# Swapping side chains on a nanobody against a SnoaL-like protein

The target, a SnoaL-like domain-containing protein: MTTRTSDARAVLERYLDALTEGRLDAIADSFTEDATWCLHGDLPLSGIRWGREDIMSFLVGAGSLYEPGTQQFDFGTLIAEGDTAVLEWRVRGIASATGLPYDNEYCGIFEIVDGRISAVREYLDSLHASEVLFTPERV

The starting binder, a nanobody (VHH): QVQLQESGGGLVQAGGSLRLSCAVSGITFSWYAMYWYRQAPGKQRELVAIILTSDFIRYADSAKGRFTISRDNTKNTVYLQMDNLKPEDTAVYYCNARAFKADYWGQGTQVTVSS

Structure prediction before any mutation:
């Protein structure tokens, strides 16, 4: 067993456990101080977050898009090589903006530096997200 | 220890203004979405406003156009500016901090609007 660069899977798994349990200090500690998180696309929350503080605000904001207690994560394929991990995951919930069920599949690339996440590039089905999470309730 | 302390409540005539403040300690304030709720006697607590950032603000219909939520992360404080107050705005106002499963409440401040 080694605690060096082959630990990218372990770093990501530790972050996912913290996220699932809502352990804020552990979530924040999973990132380098100057980490970046890019949500690709043209959604209201798309763009780059610079630094741990902005990333935490982004993650909390994303969580607030769902009716309380309805958000569920299902983690899928995880591939790790060197200091890079790729994760597919599914998010389900009831969207606060529309009242509709949200069910989307995501892919993210996680870069690891010194046992922490230093960069994330996140992709998803933008059409579904735009119509369900961000579109005002239909009449 | 996490503490949320509301202030700025009081008695005001209808049409008047009040500014509520909530000073927060014991958390990394910028990580939290900040909420104002209110509860009139005999009624359920109701949401008034939410702020995460200056670009992520939501208001209840009863507050739109009259109330403004803001925050100052350098002072760990969230504000609620309440203008054109009406007797039906009479309630105890609570600040609330949430992030993931974390959920902290202040003790509340009384706002009383006389006609």
């Amino acid at each position: 067993m080694t605690t060096r660069t082959s630990d990218a899977r372990a770093v990501l798994e530790r972050y996912l456990d913290a996220l699932t349990e809502g352990r804020l200090d552990a979530i924040a500690d999973s990132f380098t101080e100057d980490a970046t998180w890019c949500l690709h696309g043209d959604l209201p929350l798309s763009g780059i977050r610079w630094g741990r503080e902005d990333i935490m605000s982004f993650l909390v904001g994303a969580g607030s898009l769902y009716e309380p207690g309805t958000q569920q994560f299902d983690f899928g394929t995880l591939i790790a090589e060197g200091d890079t991990a790729v994760l597919e995951w599914r998010v389900r919930g009831i969207a606060s903006a529309t009242g509709l069920p949200y069910d989307n599949e995501y892919c993210g690339i996680f870069e690891i530096v010194d046992g922490r996440i230093s960069a994330v590039r996140e992709y998803l089905d933008s059409l579904h997200a735009s119509e369900v999470l961000f579109t005002p309730e239909r009449v | 220890q996490v503490q949320l302390q509301e202030s700025g409540g009081g008695l005001v005539q209808a049409g008047g203004s009040l500014r509520l403040s909530c000073a927060v300690s014991g958390i990394t304030f910028s990580w939290y979405a900040m909420y104002w709720y209110r509860q009139a006697p005999g009624k359920q607590r109701e949401l008034v406003a939410i702020i995460l950032t200056s670009d992520f603000i939501r208001y209840a219909d009863s507050a739109k156009g009259r109330f403004t939520i803001s925050r100052d992360n350098t002072k760990n404080t969230v504000y609620l500016q309440m203008d054109n107050l009406k007797p039906e705005d009479t309630a105890v106002y609570y600040c609330n901090a949430r992030a993931f499963k974390a959920d902290y409440w202040g003790q509340g401040t009384q706002v009383t609007v006389s006609s």

Residues are numbered sequentially along each chain, not by an antibody scheme. All structures and effects on binding here were computed, and none was tested experimentally.

The site was mostly helical, mixing greasy target residues such as Leu24, Leu45 and Val60 with polar Glu53 and Ser57. The binder's CDR1 loop lay against target Glu53 and Met56, CDR2 against Leu45 and Gly61, and CDR3 against Leu19, Leu24 and Val60. Each variant was built on the best design so far, called the template.

## F56N and R98W

Carrying F56N and R98W, the binder was predicted to bind far worse than the starting template. Binder Phe56 had rested on target Leu45, Gly61 and Leu65, while Arg98 only grazed target Val60. The variant had no reliable pose, and neither swap could be blamed alone.

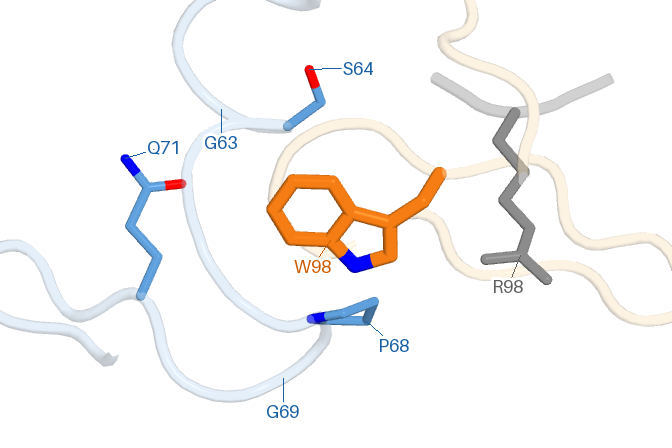
R98W near target Gly63, Ser64 and Pro68, with the old side chain gray, the new one orange and target residues blue. Each close-up shows one of several predicted models, with close polar atoms joined by dashes; the text goes by what most predictions agree on, which may be fewer bonds.

## A33K

With A33K, the nanobody was expected to bind much worse. Binder Ala33 had just brushed target Val60, and the lysine version could not be placed confidently. A long, charged side chain probably suited this greasy spot poorly.

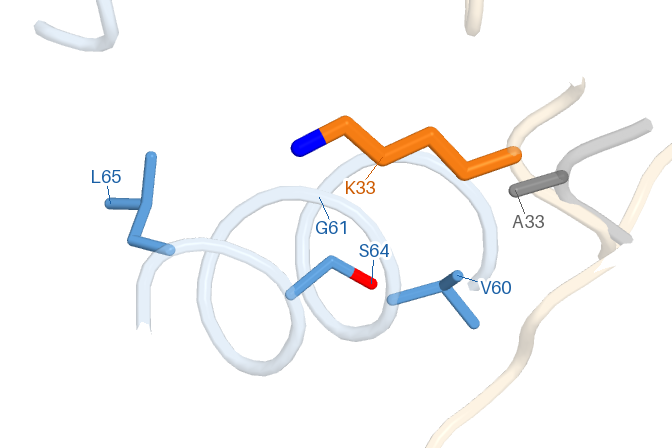
A33K beside target Val60, Gly61 and Ser64.

## A99F

The A99F variant looked like a big step backward in the model. Binder Ala99 had nestled against target Leu24 and Val60, and phenylalanine left no convincing complex. The surface was hydrophobic, but it may have lacked room for a ring.

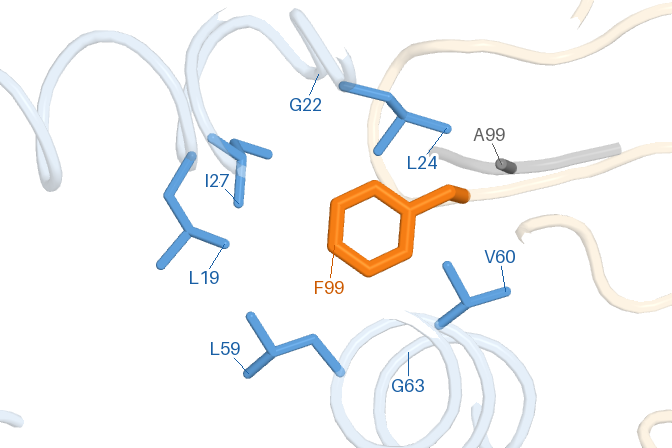
A99F among target Leu19, Leu24 and Val60.

## A33L and L52W

On this prediction, A33L and L52W together made binding stronger. Binder Leu33 pressed against target Val60, Gly61 and Ser64, where alanine had hardly reached the surface. Binder Leu52 had touched only target Gly61, but Trp52 also covered Leu45, Ser57 and Phe58, and hydrogen-bonded to Ser57's backbone and side chain.

Binder Phe56 let go of target Gly61 and Leu65, a loss the new contacts apparently outweighed. Both swaps entered the template, their separate effects still unknown.

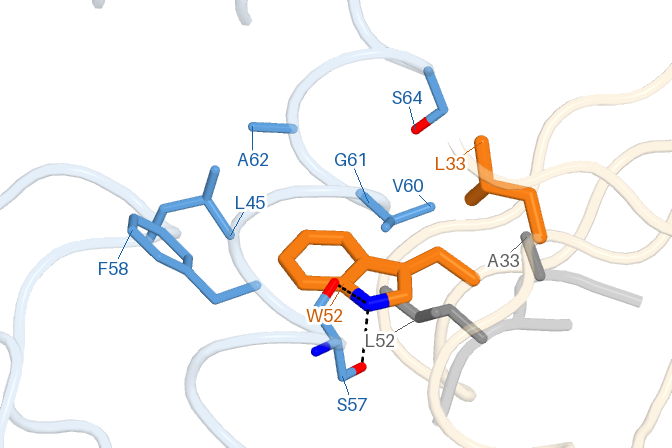
L52W and A33L with target Leu45, Ser57, Phe58, Val60 and Ser64.

## W31Y and R58K

The computed binding outlook for W31Y with R58K was strongly negative. Binder Trp31 had lain across target Leu24, Ala28 and Met56, and binder Arg58 had hydrogen-bonded to target Ser96 and the Ser64 backbone. No dependable pose emerged. The smaller ring, lysine's more limited hydrogen bonding, or both could have been responsible.

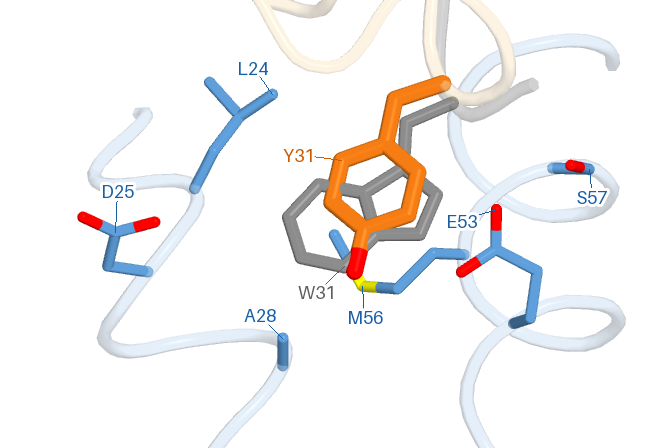
W31Y near target Leu24, Ala28 and Met56.

## L33A

Carrying L33A, the binder improved greatly on the template in predicted binding. The restored alanine only skimmed target Gly61 and Ser64, but binder Trp31 and Tyr32 now reached target Val60, and binder Tyr35 met target Ser64. In exchange, binder Trp52 lost its hydrogen bond to the target's Ser57 side chain, Ala99 left target Val60, and Phe100 left target Leu59.

Leucine may have acted as a wedge, holding its neighbors off the helix despite making contacts of its own. This variant became the template, keeping L52W as its only swap.

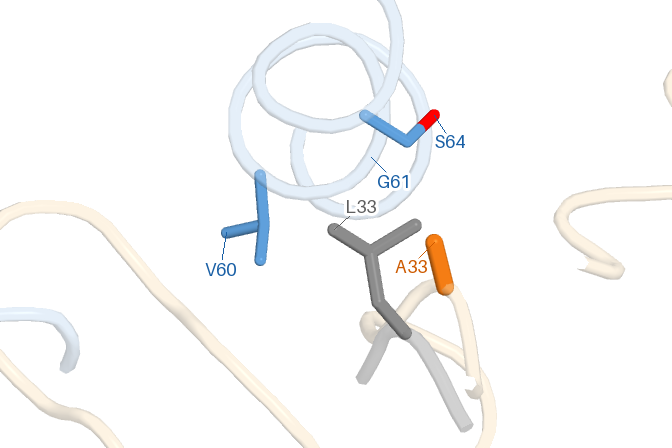
L33A facing target Val60, Gly61 and Ser64.

## R58H and R98H

With R58H and R98H, the nanobody was expected to bind far less well. Binder Arg58 had leaned on target Ser96 and Ala97, which histidine scarcely reached. At binder position 98, contact with target Pro68 gave way to a glancing touch on Val60. Histidine may have been too short at either position or both.

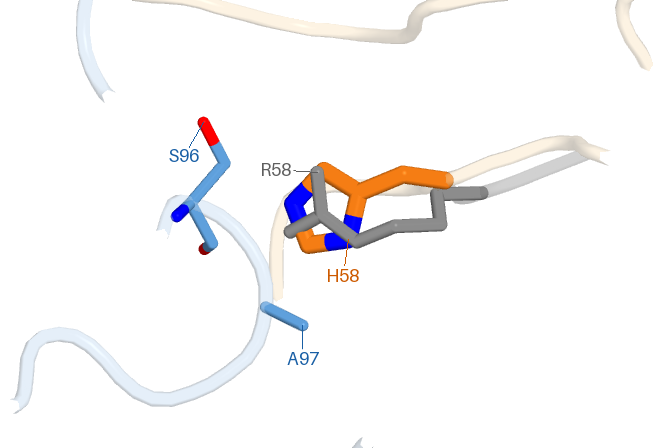
R58H beside target Ser96 and Ala97.

## T28S and F56P

As modeled, T28S with F56P looked like a major setback. Binder Thr28 had only grazed target Glu53, whereas binder Phe56 had sat against target Pro44, Leu45 and Phe134. The variant found no trustworthy pose. Proline removes the aromatic ring and constrains the backbone, making it a plausible but unproven cause.

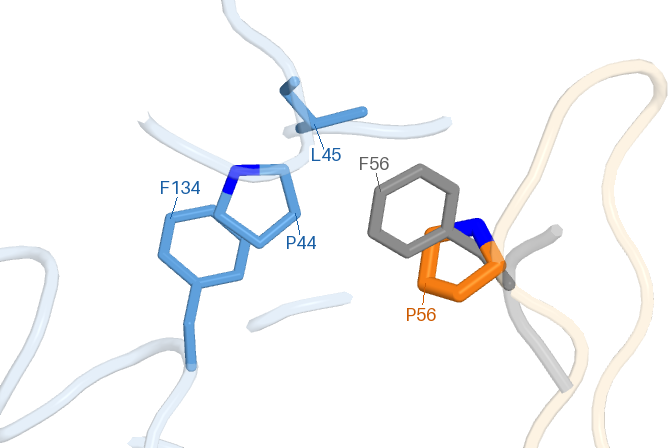
F56P with target Pro44, Leu45 and Phe134.

## R98L

R98L made little difference to predicted binding. Like arginine, the binder's new leucine rested on target Pro68, although binder Lys101 lost touch with target Glu21. That suggested a hydrocarbon contact sufficed here, with no need for charge. The template kept Arg98.

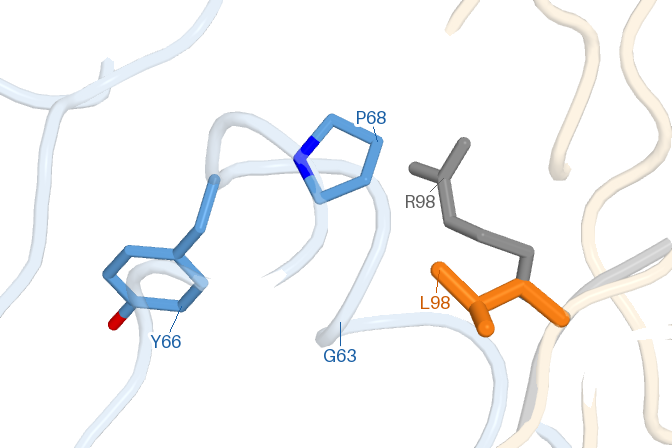
R98L near target Gly63, Tyr66 and Pro68.

## W52F

For W52F, the modeled binding outlook was much poorer. Binder Trp52 had spanned target Leu45, Phe58, Gly61 and Ala62 while hydrogen-bonding to the Ser57 backbone. Phenylalanine is smaller and lacks the ring NH, which may explain why no clear pose appeared.

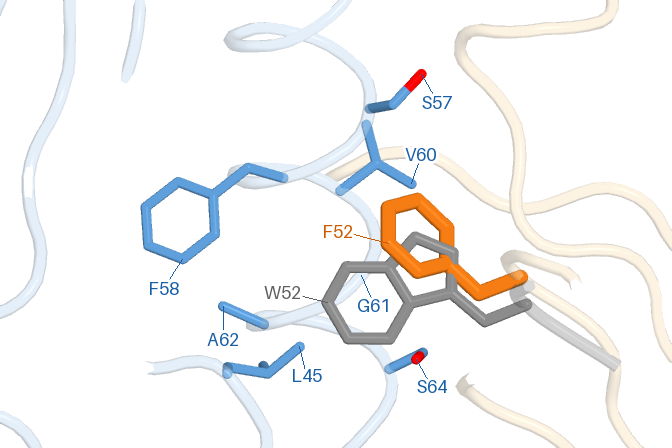
W52F among target Leu45, Ser57, Phe58 and Gly61.

## W52Y

Carrying W52Y, the binder fell far below the template in predicted binding. Tyrosine can donate a hydrogen bond, yet it too gave no reliable pose. Its hydroxyl sits in a different place from tryptophan's NH, so it probably could not both cover this patch and reach the target's Ser57 backbone.

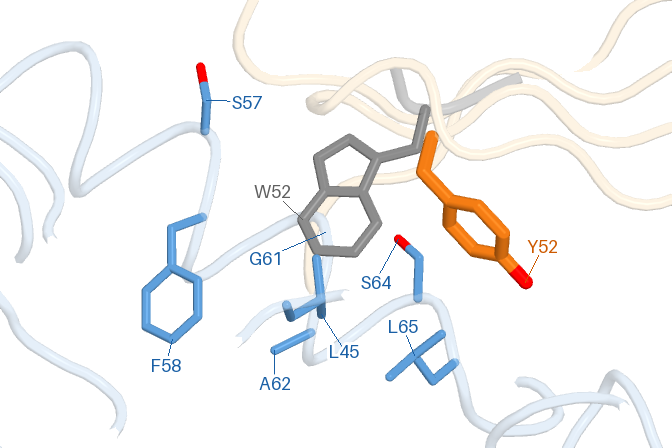
W52Y with target Leu45, Ser57, Phe58 and Ala62.

## Y32W

With Y32W, the nanobody was expected to bind about equally well. The larger ring met the same target residues as tyrosine, Leu24 and Val60. Meanwhile, binder Ser30 lost its backbone hydrogen bond to target Ser57, and binder Ala99 slipped off target Leu24. The extra bulk found no new partners, and the template kept Tyr32.

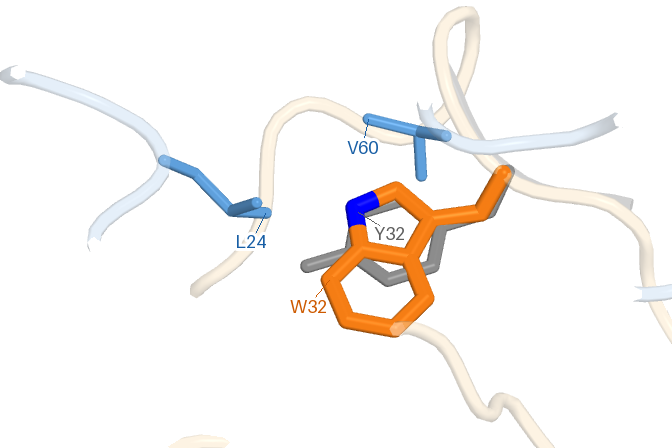
Y32W against target Leu24 and Val60.

## R98K and F100M

The R98K and F100M variant looked like a large step backward in the prediction. Binder Lys98 made no lasting contact, where arginine had touched target Pro68. Binder Met100 kept phenylalanine's contacts with target Leu19, Gly22, Leu24 and Val60 but missed Ile27, and binder Tyr32 came off target Val60. A flexible chain may have filled this patch less well than a ring, though either swap could have contributed.

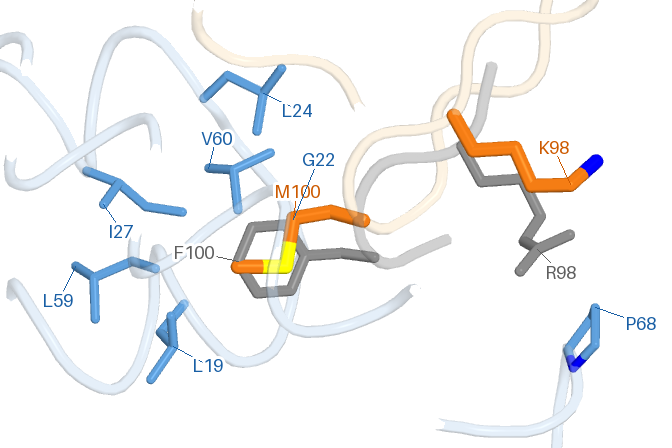
F100M and R98K with target Leu19, Leu24, Ile27, Val60 and Pro68.

## F56H

On this prediction, F56H made binding much weaker. The variant could not be placed with confidence. Histidine kept a ring, but a smaller, more polar one, which likely matched target Pro44, Leu45 and Phe134 less well than phenylalanine had.

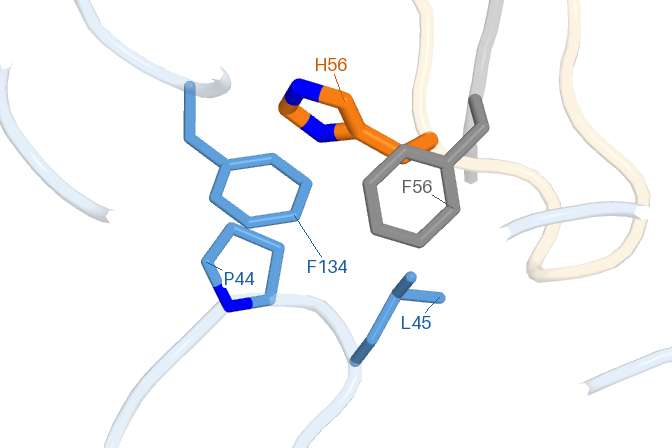
F56H beside target Pro44, Leu45 and Phe134.

## F56T

The computed binding outlook for F56T was sharply negative. Again there was no convincing pose. Short, branched and partly polar, threonine probably could not stand in for binder Phe56 on that nonpolar target patch.

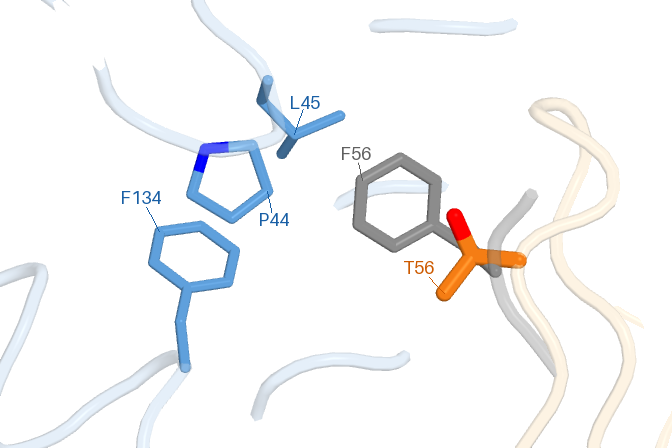
F56T laid onto the template's pose, near target Pro44, Leu45 and Phe134.

## F56N and R98G

Carrying F56N and R98G, the binder was predicted to bind far worse than the template. The swaps removed both the ring that met target Pro44, Leu45 and Phe134 and the side chain that met target Pro68, leaving no dependable pose. This fit the other results at binder position 56, though glycine may have added to the damage.

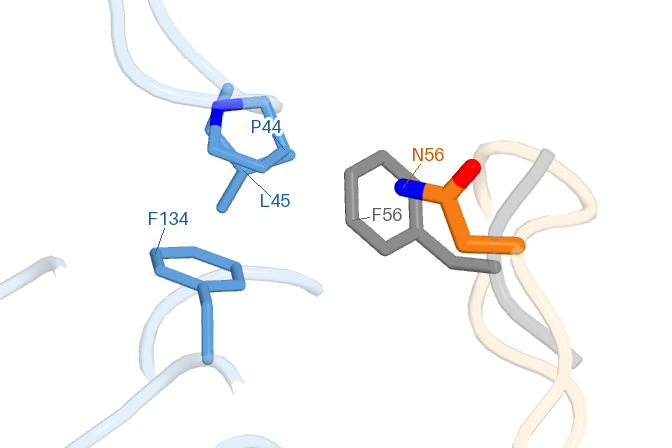
F56N near target Pro44, Leu45 and Phe134.

## The final design

The best design overall: QVQLQESGGGLVQAGGSLRLSCAVSGITFSWYAMYWYRQAPGKQRELVAIIWTSDFIRYADSAKGRFTISRDNTKNTVYLQMDNLKPEDTAVYYCNARAFKADYWGQGTQVTVSS

It differed from the start only by L52W, so that swap accounted for its far better predicted binding. Its interface was modeled with confidence.

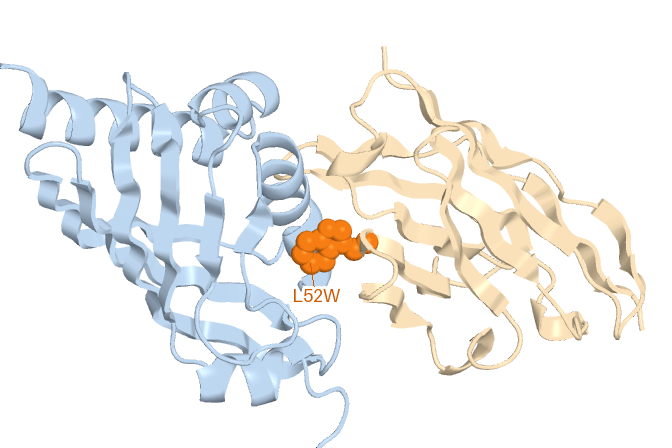
The whole final complex, with the target pale blue, the binder pale orange and the L52W side chain as orange spheres.

## What this target wants from a binder

The predictions favored aromatic side chains fitted to separate nonpolar patches. The clearest preference was for tryptophan at binder position 52, covering target Leu45, Phe58, Gly61 and Ala62 and hydrogen-bonding to the Ser57 backbone. Binder position 56 favored phenylalanine against target Pro44, Leu45 and Phe134.

Binder Trp31 and Phe100 also made broad contacts around target Leu24 and Val60, and binder Arg58 reached target Ser96 and Ala97. These looked worth keeping, although each was changed only alongside another swap. There was some freedom at binder position 32, which accepted tyrosine or tryptophan, and at 98, which accepted arginine or leucine.

At binder positions 33 and 99, the predictions favored alanine. They argued against added bulk at either spot, smaller rings at 52 and polar side chains at 56.